Student: What is the target, and where does the binder sit on it?

Tutor: It is a RelE/ParE family toxin from a type II toxin-antitoxin system, possibly just one domain. The binder, a nanobody, covers a strand near the target's N-terminus and the neighbouring helices.

Student: Here is the target sequence: MLQIVFNKISAAEVSSIPTLEQLDLLGDFQVSESTLQTLDDARFGKMEKDGKILYRYVAKDYRIYFEVIEGKVIVHRVLHANSLNDFLFRTNISPTAGEDEILSQSKHFWKLIDEGKNASKA

And the starting nanobody: QVQLQESGGGLVQAGGSLRLSCAASGNIGSINLMGWYRQAPGKEREFVASIYTNGRTYYADSVKGRFTISRDNAKNTVYLQMNSLKPEDTAVYYCAVFILNPDTGLILSLYWGQGTQVTVSS

Backbone model:
Amino acid sequence: MLQIVFNKISAAEVSSIPTLEQLDLLGDFQVSESTLQTLDDARFGKMEKDGKILYRYVAKDYRIYFEVIEGKVIVHRVLHANSLNDFLFRTNISPTAGEDEILSQSKHFWKLIDEGKNASKA
Amino acid sequence: QVQLQESGGGLVQAGGSLRLSCAASGNIGSINLMGWYRQAPGKEREFVASIYTNGRTYYADSVKGRFTISRDNAKNTVYLQMNSLKPEDTAVYYCAVFILNPDTGLILSLYWGQGTQVTVSS
């Protein structure tokens, strides 16, 4: 299992979740090199922009967006699915598309990821 | 780097007891949460118990009253005393360490152990 690292934004997002729910969510989130190479676990998804890879993990009602850098999982955002619906409405993307497809086409989504990516250490 | 070494798993008859140990090597910070998760075949990994550096504990309802978590801060070691074991406690048990920011309490990072098998026969 790879080390998982949070920043100020993603750590704050985790801390807003009630403690037992938070512990369950973090326990569900497991990343290995083999899982990322095969992506045969449907909870994982992969998005790409400008040659950079962003991974998504579905943890019940939450989405964990992360990159792998130097063998570490760097968590950029931990977002409730409902907050993504509000965001997607503002991006004017077709409601029939899949969630990852909709978000990957949105400049506003990638700005959200970049804010997490550029956040200071937690 | 932090490494987690689990021990104490094995085969035991229903009604029996086992004691799990997990020693953390490396720097786990002055404030952390050590805990146990378990995963049975075909099931999601579930929270079992955790203990903060200050001794505060959390338990899943399914183990409350039967399992006791404790820690030795000098050795960076967490223990899980499992009493009145049932066949449904059969799982791989995983140690976890959540390193926390001592000023804010926010999660900085998460490490996983490799797991130890517990089998409870009827």

How do they meet?

Tutor: All the structures and binding effects here come from computation, and none from laboratory measurement. Numbering runs sequentially along each chain, without an antibody scheme. In CDR3, nanobody L108 and L110 form backbone hydrogen bonds with target F6 and I4, pairing like strands in a sheet. Nanobody Y37, F47, Y58 and F98 cover a largely hydrophobic helical face made of target T19, L20, L23, L26 and G27. This design is our initial reference, the best so far, against which each round is judged.

Student: What does F98Y, in CDR3, do?

Tutor: It is predicted to be harmless, about level with the reference. Either ring rests against target L23 and L26, and the added hydroxyl finds no hydrogen bond on the target. Nanobody R45 gains contact with target M1, to no evident benefit. F98 stays.

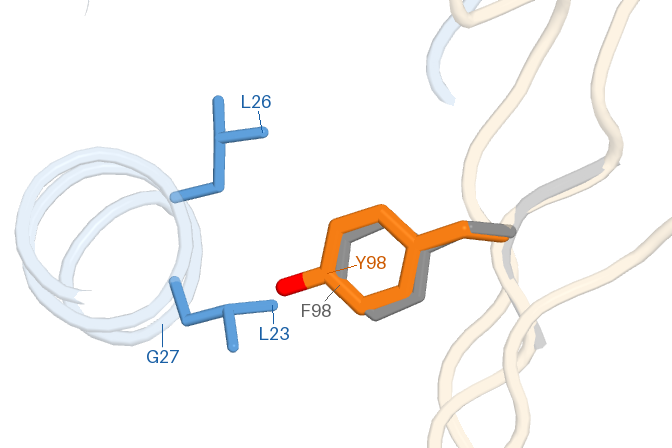
F98Y beside target L23, L26 and G27, with the old side chain gray, the new one orange and target residues blue. The close-ups each come from a single predicted structure, whose polar contacts are dashed; the text goes by what most predictions agree on, which may be fewer bonds.

Student: And N101Y, also in CDR3?

Tutor: That is predicted to be very harmful, so we keep N101. The asparagine hydrogen-bonds to the backbone of target A122, whereas tyrosine finds no lasting partner. Nanobody F98 also loses target L23, and nanobody I107 loses F6 and A11, suggesting that the loop is disturbed in this design.

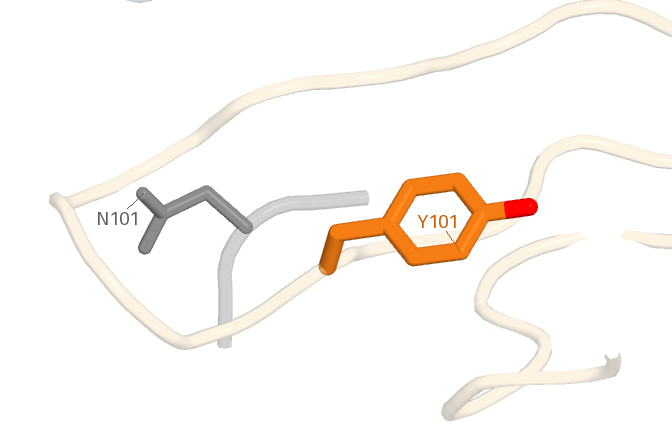
N101Y, with the old binder laid onto the new pose and no target residue near enough to draw.

Student: What about Y58P in CDR2?

Tutor: The prediction is harmless, with no real gain, and the reference stands. Tyrosine lies against target T19 and L20, while proline touches L23 instead. Nanobody I107 also slips off target A11 and V14. Apparently an aromatic ring is not essential at 58.

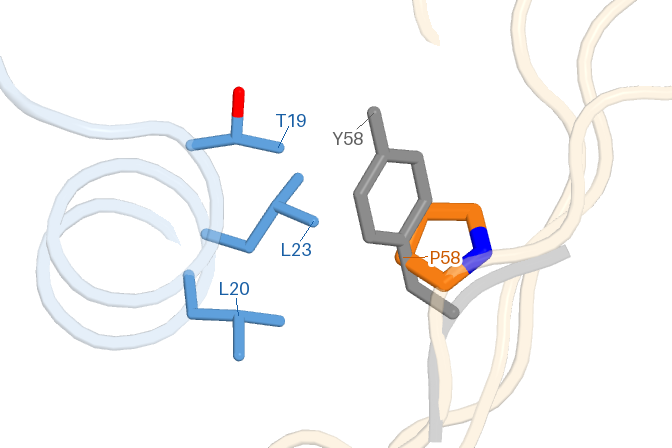
Y58P with target T19, L20 and L23.

Student: How does L33W in CDR1 fare?

Tutor: It is predicted to be helpful and becomes the reference. Leucine only grazes target L23, but tryptophan reaches both L23 and L26. Its broad ring probably buries more of that hydrophobic face.

The surroundings adjust too. Nanobody S50 now meets target L23, Y52 meets T19, and F98 trades L23 for F6. Nanobody N101 loses its bond to target A122, and L106 leaves A11.

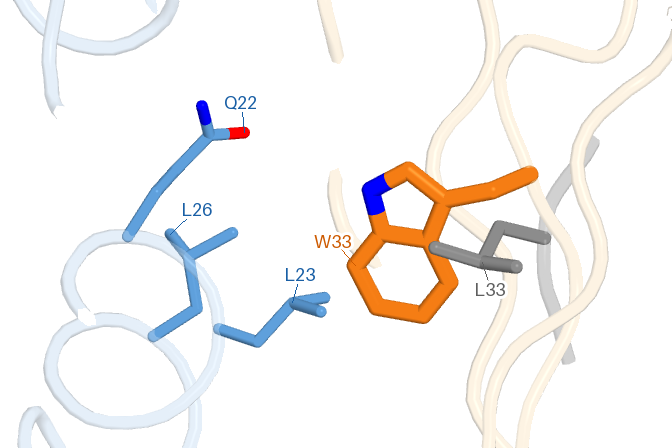
L33W with target Q22, L23 and L26.

Student: What happens with N101Y/T104R/L106G/L108E, all in CDR3?

Tutor: Together they are predicted to be helpful, and all four enter the reference. Positions 101 and 104 have no steady hold on the target before or after. L106 rests on target K8, while glycine only brushes N7 and K8. E108 keeps the backbone bond to target F6 and the contact with A11. Nanobody I107 gains target V5, and F98 loses L26.

These contacts don't clearly explain the gain, and no single substitution can be credited. N101Y may be tolerable now because the bond to target A122 is already gone.

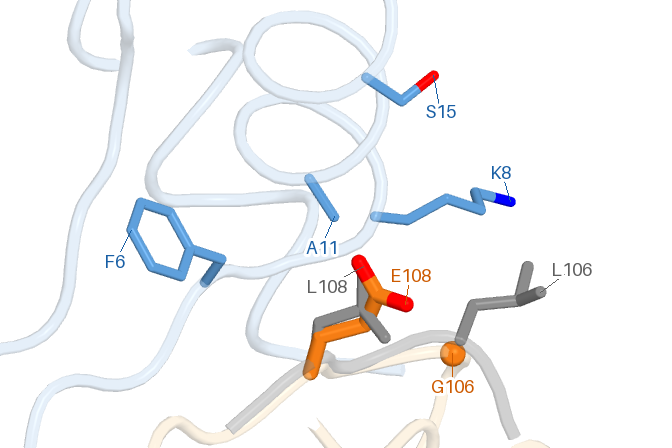
L108E and L106G with target F6, K8, A11 and S15.

Student: Next is S50N/Y59S/F98H/L110D, spanning CDR2 and CDR3.

Tutor: This set is predicted to be severely harmful and is dropped. The complex cannot be placed with confidence, so the new contacts are unknown. In the reference, S50 touches target L23, Y59 skims L20, F98 meets F6, and L110 lies against L26 while pairing with I4. Putting histidine and a charged aspartate against hydrophobic residues is a plausible cause, though neither is tested alone.

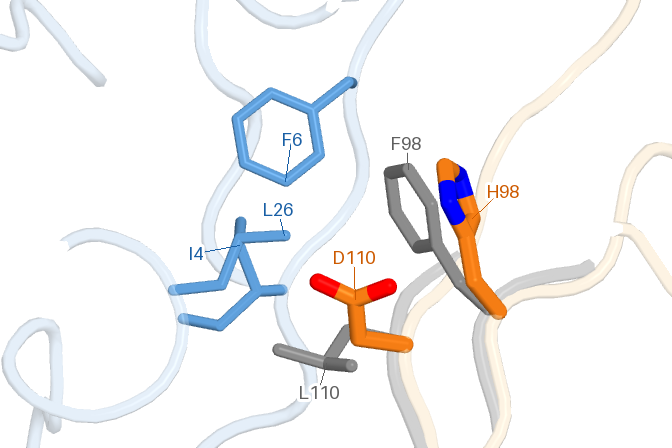
L110D and F98H, with the variant laid onto the earlier design's pose beside target I4, F6 and L26.

Student: And R56S in CDR2?

Tutor: Harmless is the prediction, with essentially no change. Neither arginine nor serine holds a contact with the target, which likely explains why removing the charge matters so little. R56 remains.

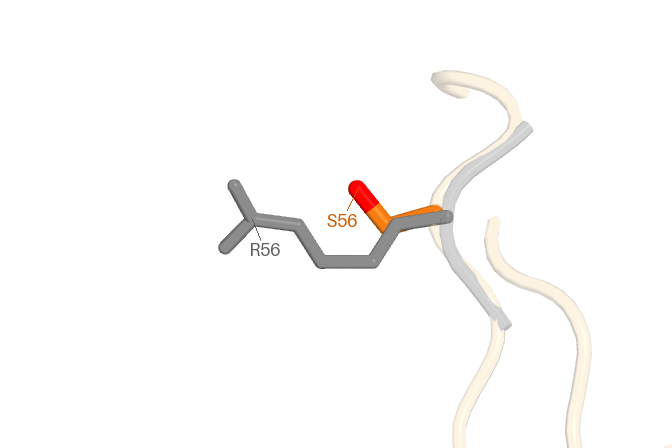
R56S, with no target residue close enough to draw.

Student: What about S50Y/Y59S/F98W/G106P?

Tutor: The combination is predicted to be strongly harmful, and the reference holds. Y50 still touches target L23, S59 loses a faint contact with L20, W98 adds L26 to F6, and P106 skims N7 and K8 as glycine does. Nanobody R45 gains a hydrogen bond to target Q30, but W33 loses L23 and Y52 loses T19. The larger rings may crowd their neighbours off the helix.

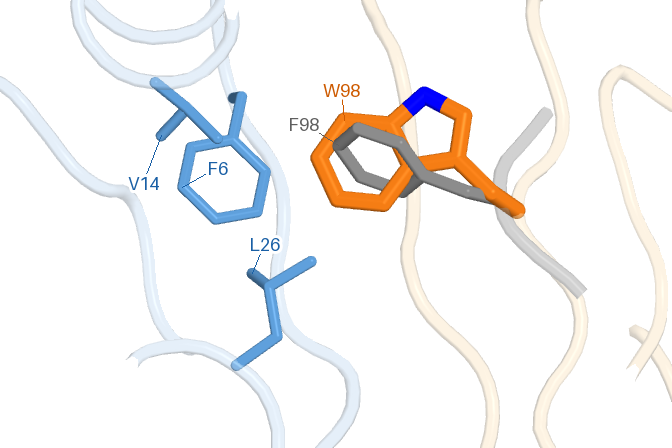
F98W with target F6, V14 and L26.

Student: And S50G/F98W/G105E/L110Y?

Tutor: These are predicted to be very harmful as well, so none is kept. G50 loses target L23, W98 swaps F6 for L26, and E105 rests on A122 where glycine grazes K8. Y110 still meets target L26 but lacks the backbone bond to I4, and nanobody I107 loses V5. That pattern suggests the paired strands are loosening.

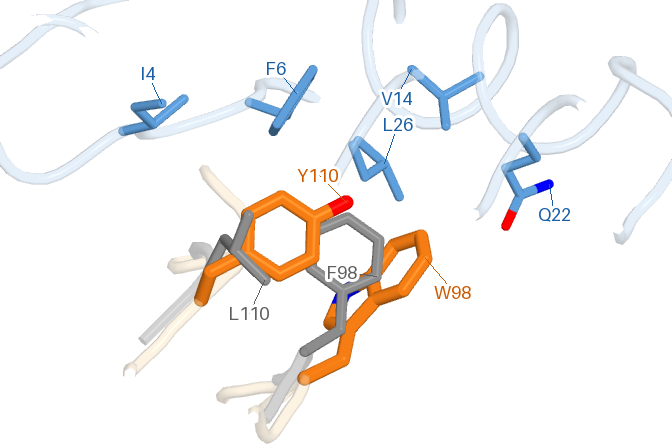
L110Y and F98W with target I4, F6, V14, Q22 and L26.

Student: How about I31N/Y52S/G106I/L110I, across all three CDRs?

Tutor: The set is predicted to be harmful by a wide margin and is discarded. Position 31 stays clear of the target, and S52 loses T19. CDR3 actually gains contacts: I106 reaches target A11, A12 and S15, I110 adds packing against I4 and F6, and Y101 bonds to the F6 backbone. Nanobody R45 also bonds to target Q30.

However, nanobody W33 and S50 both leave target L23, and F98 trades F6 for L26. The additions seemingly cannot make up for a poorer fit on the helix.

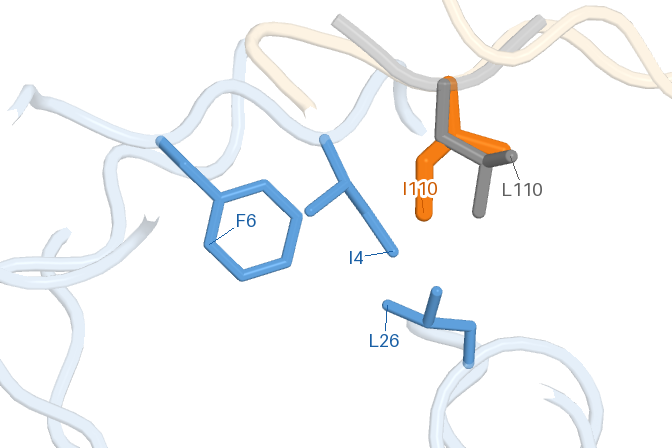
L110I with target I4, F6 and L26.

Student: What does S109V do in CDR3?

Tutor: It is predicted to be helpful, and we carry it forward as the reference. Serine merely skims target Q3, I4 and V5, whereas valine sits firmly against Q3 and V5, although nanobody Y111 loosens from Q3. Valine is hydrophobic and its β-branched shape favors strands, so it probably suits this spot between the two backbone-paired residues.

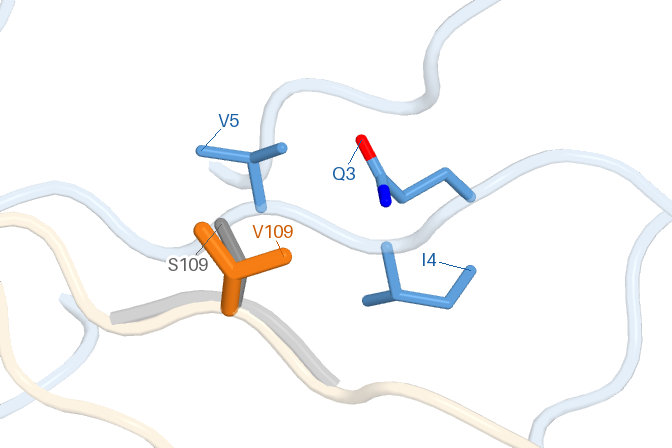
S109V with target Q3, I4 and V5.

Student: And S50V/Y52W/I107V/V109A?

Tutor: That is predicted to be harmful, though less drastically than the earlier losses, and the reference stays. V50 and W52 keep their contacts with target L23 and T19. The shorter V107 and A109 only graze the target strand, losing their grip on V5, while nanobody Y111 regains Q3. Thinner packing along the strand is the likeliest reason, without being isolated.

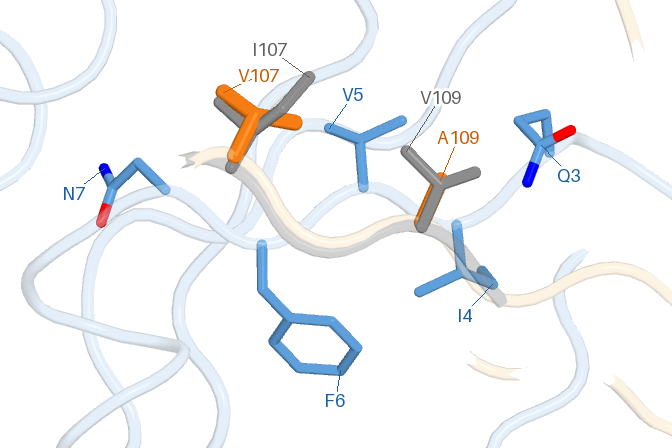
I107V and V109A with target Q3, I4, V5, F6 and N7.

Student: What about S50A/Y52H/L110F/Y111S?

Tutor: It is predicted to be markedly harmful and is set aside. A50 retains target L23, F110 retains L26 and the bond to I4, and position 111 still just brushes Q3. H52 loses target T19, and nanobody F47 loses L20, while Y58 gains L23 and R45 gains Q30. A weaker hold around T19 and L20 may contribute, but the contacts hardly explain so large a drop.

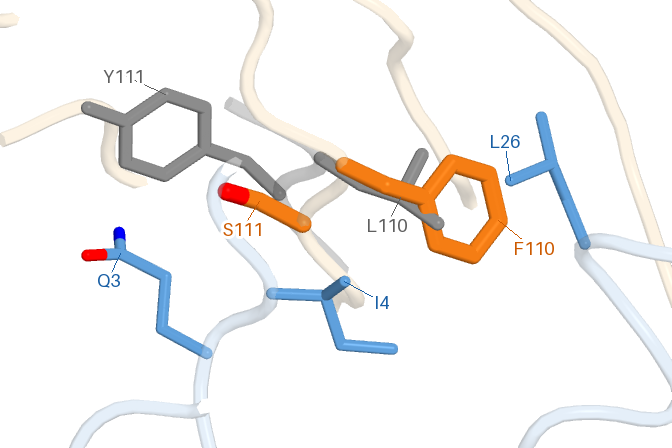
L110F and Y111S with target Q3, I4 and L26.

Student: How does G106D in CDR3 fare?

Tutor: It is predicted to be harmless but no improvement, so G106 stays. Where glycine skims target N7 and K8, aspartate rests against K8 and forms a salt bridge. Charge pairs near solvent often gain little, because both partners must shed water, and that may apply here.

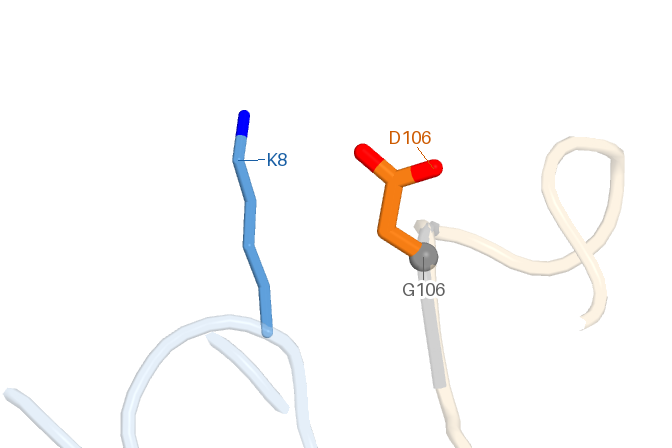
G106D with target K8.

Student: And Y58W in CDR2?

Tutor: This too is predicted to be harmless, leaving the reference as it is. Tryptophan covers target T19 and L20 just as tyrosine does, while nanobody L110 loses target L26. With proline also tolerated, position 58 looks permissive.

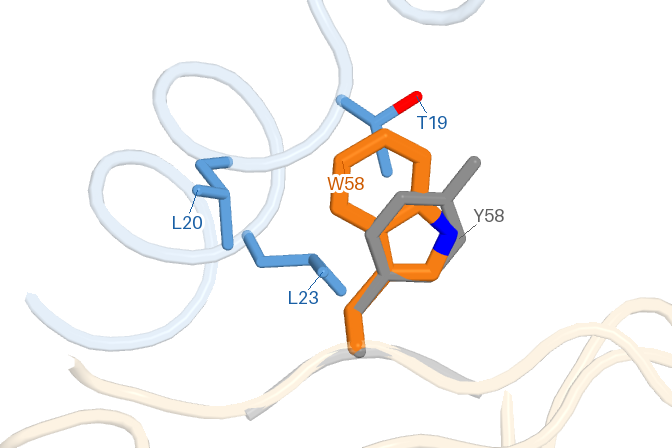
Y58W with target T19, L20 and L23.

Student: What does I107P do in CDR3?

Tutor: It is predicted to be severely harmful and is not kept. Isoleucine lies against target V5, but with proline no reliable binding arrangement emerges. Proline restricts the backbone and lacks an amide hydrogen, so it may distort the strand just where nanobody E108 pairs with target F6.

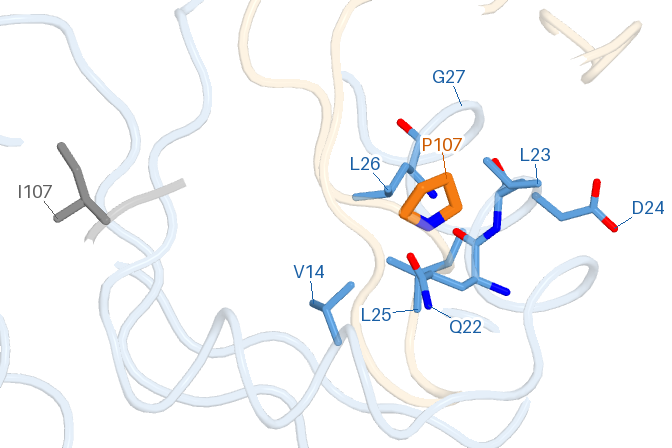
I107P, with the variant laid onto the earlier design's pose near target V14 and residues Q22 to G27.

Student: Which design is best overall?

Tutor: The one carrying L33W/N101Y/T104R/L106G/L108E/S109V. It is predicted to be far better than the start, with a confidently modelled interface.

Its sequence is: QVQLQESGGGLVQAGGSLRLSCAASGNIGSINWMGWYRQAPGKEREFVASIYTNGRTYYADSVKGRFTISRDNAKNTVYLQMNSLKPEDTAVYYCAVFILYPDRGGIEVLYWGQGTQVTVSS

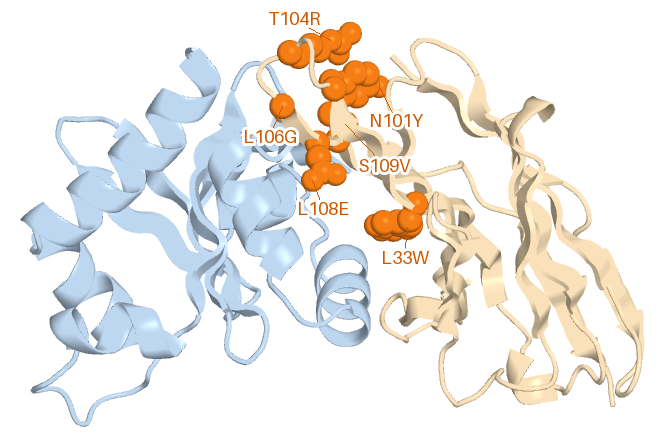
The whole final complex, with the target pale blue, the binder pale orange and side chains that differ from the start as orange spheres.

Student: So what does this target want from a binder?

Tutor: The predictions favor covering two surfaces together. Along the target strand, they favor backbone pairing from nanobody 108 and 110 to target F6 and I4, with branched hydrophobic residues at 107 and 109 against V5. Over the helix, they favor a large aromatic at 33 against target L23 and L26, supported by nanobody Y37, F47, a small S50 and Y52. Nanobody F98 and L110 add hydrophobic contact with target F6 and L26. Framework E44 also pairs with target R43 in the final model, though no round tests it.

Positions 56 and 58 appear tolerant, and a salt bridge from 106 brings no predicted gain. The clearest thing to avoid is proline at 107. With less certainty, since those substitutions come in groups, the predictions also discourage shrinking 107 and 109, replacing S50, Y52 or L110, putting histidine or tryptophan at 98, and gaining contacts elsewhere at the expense of target L23.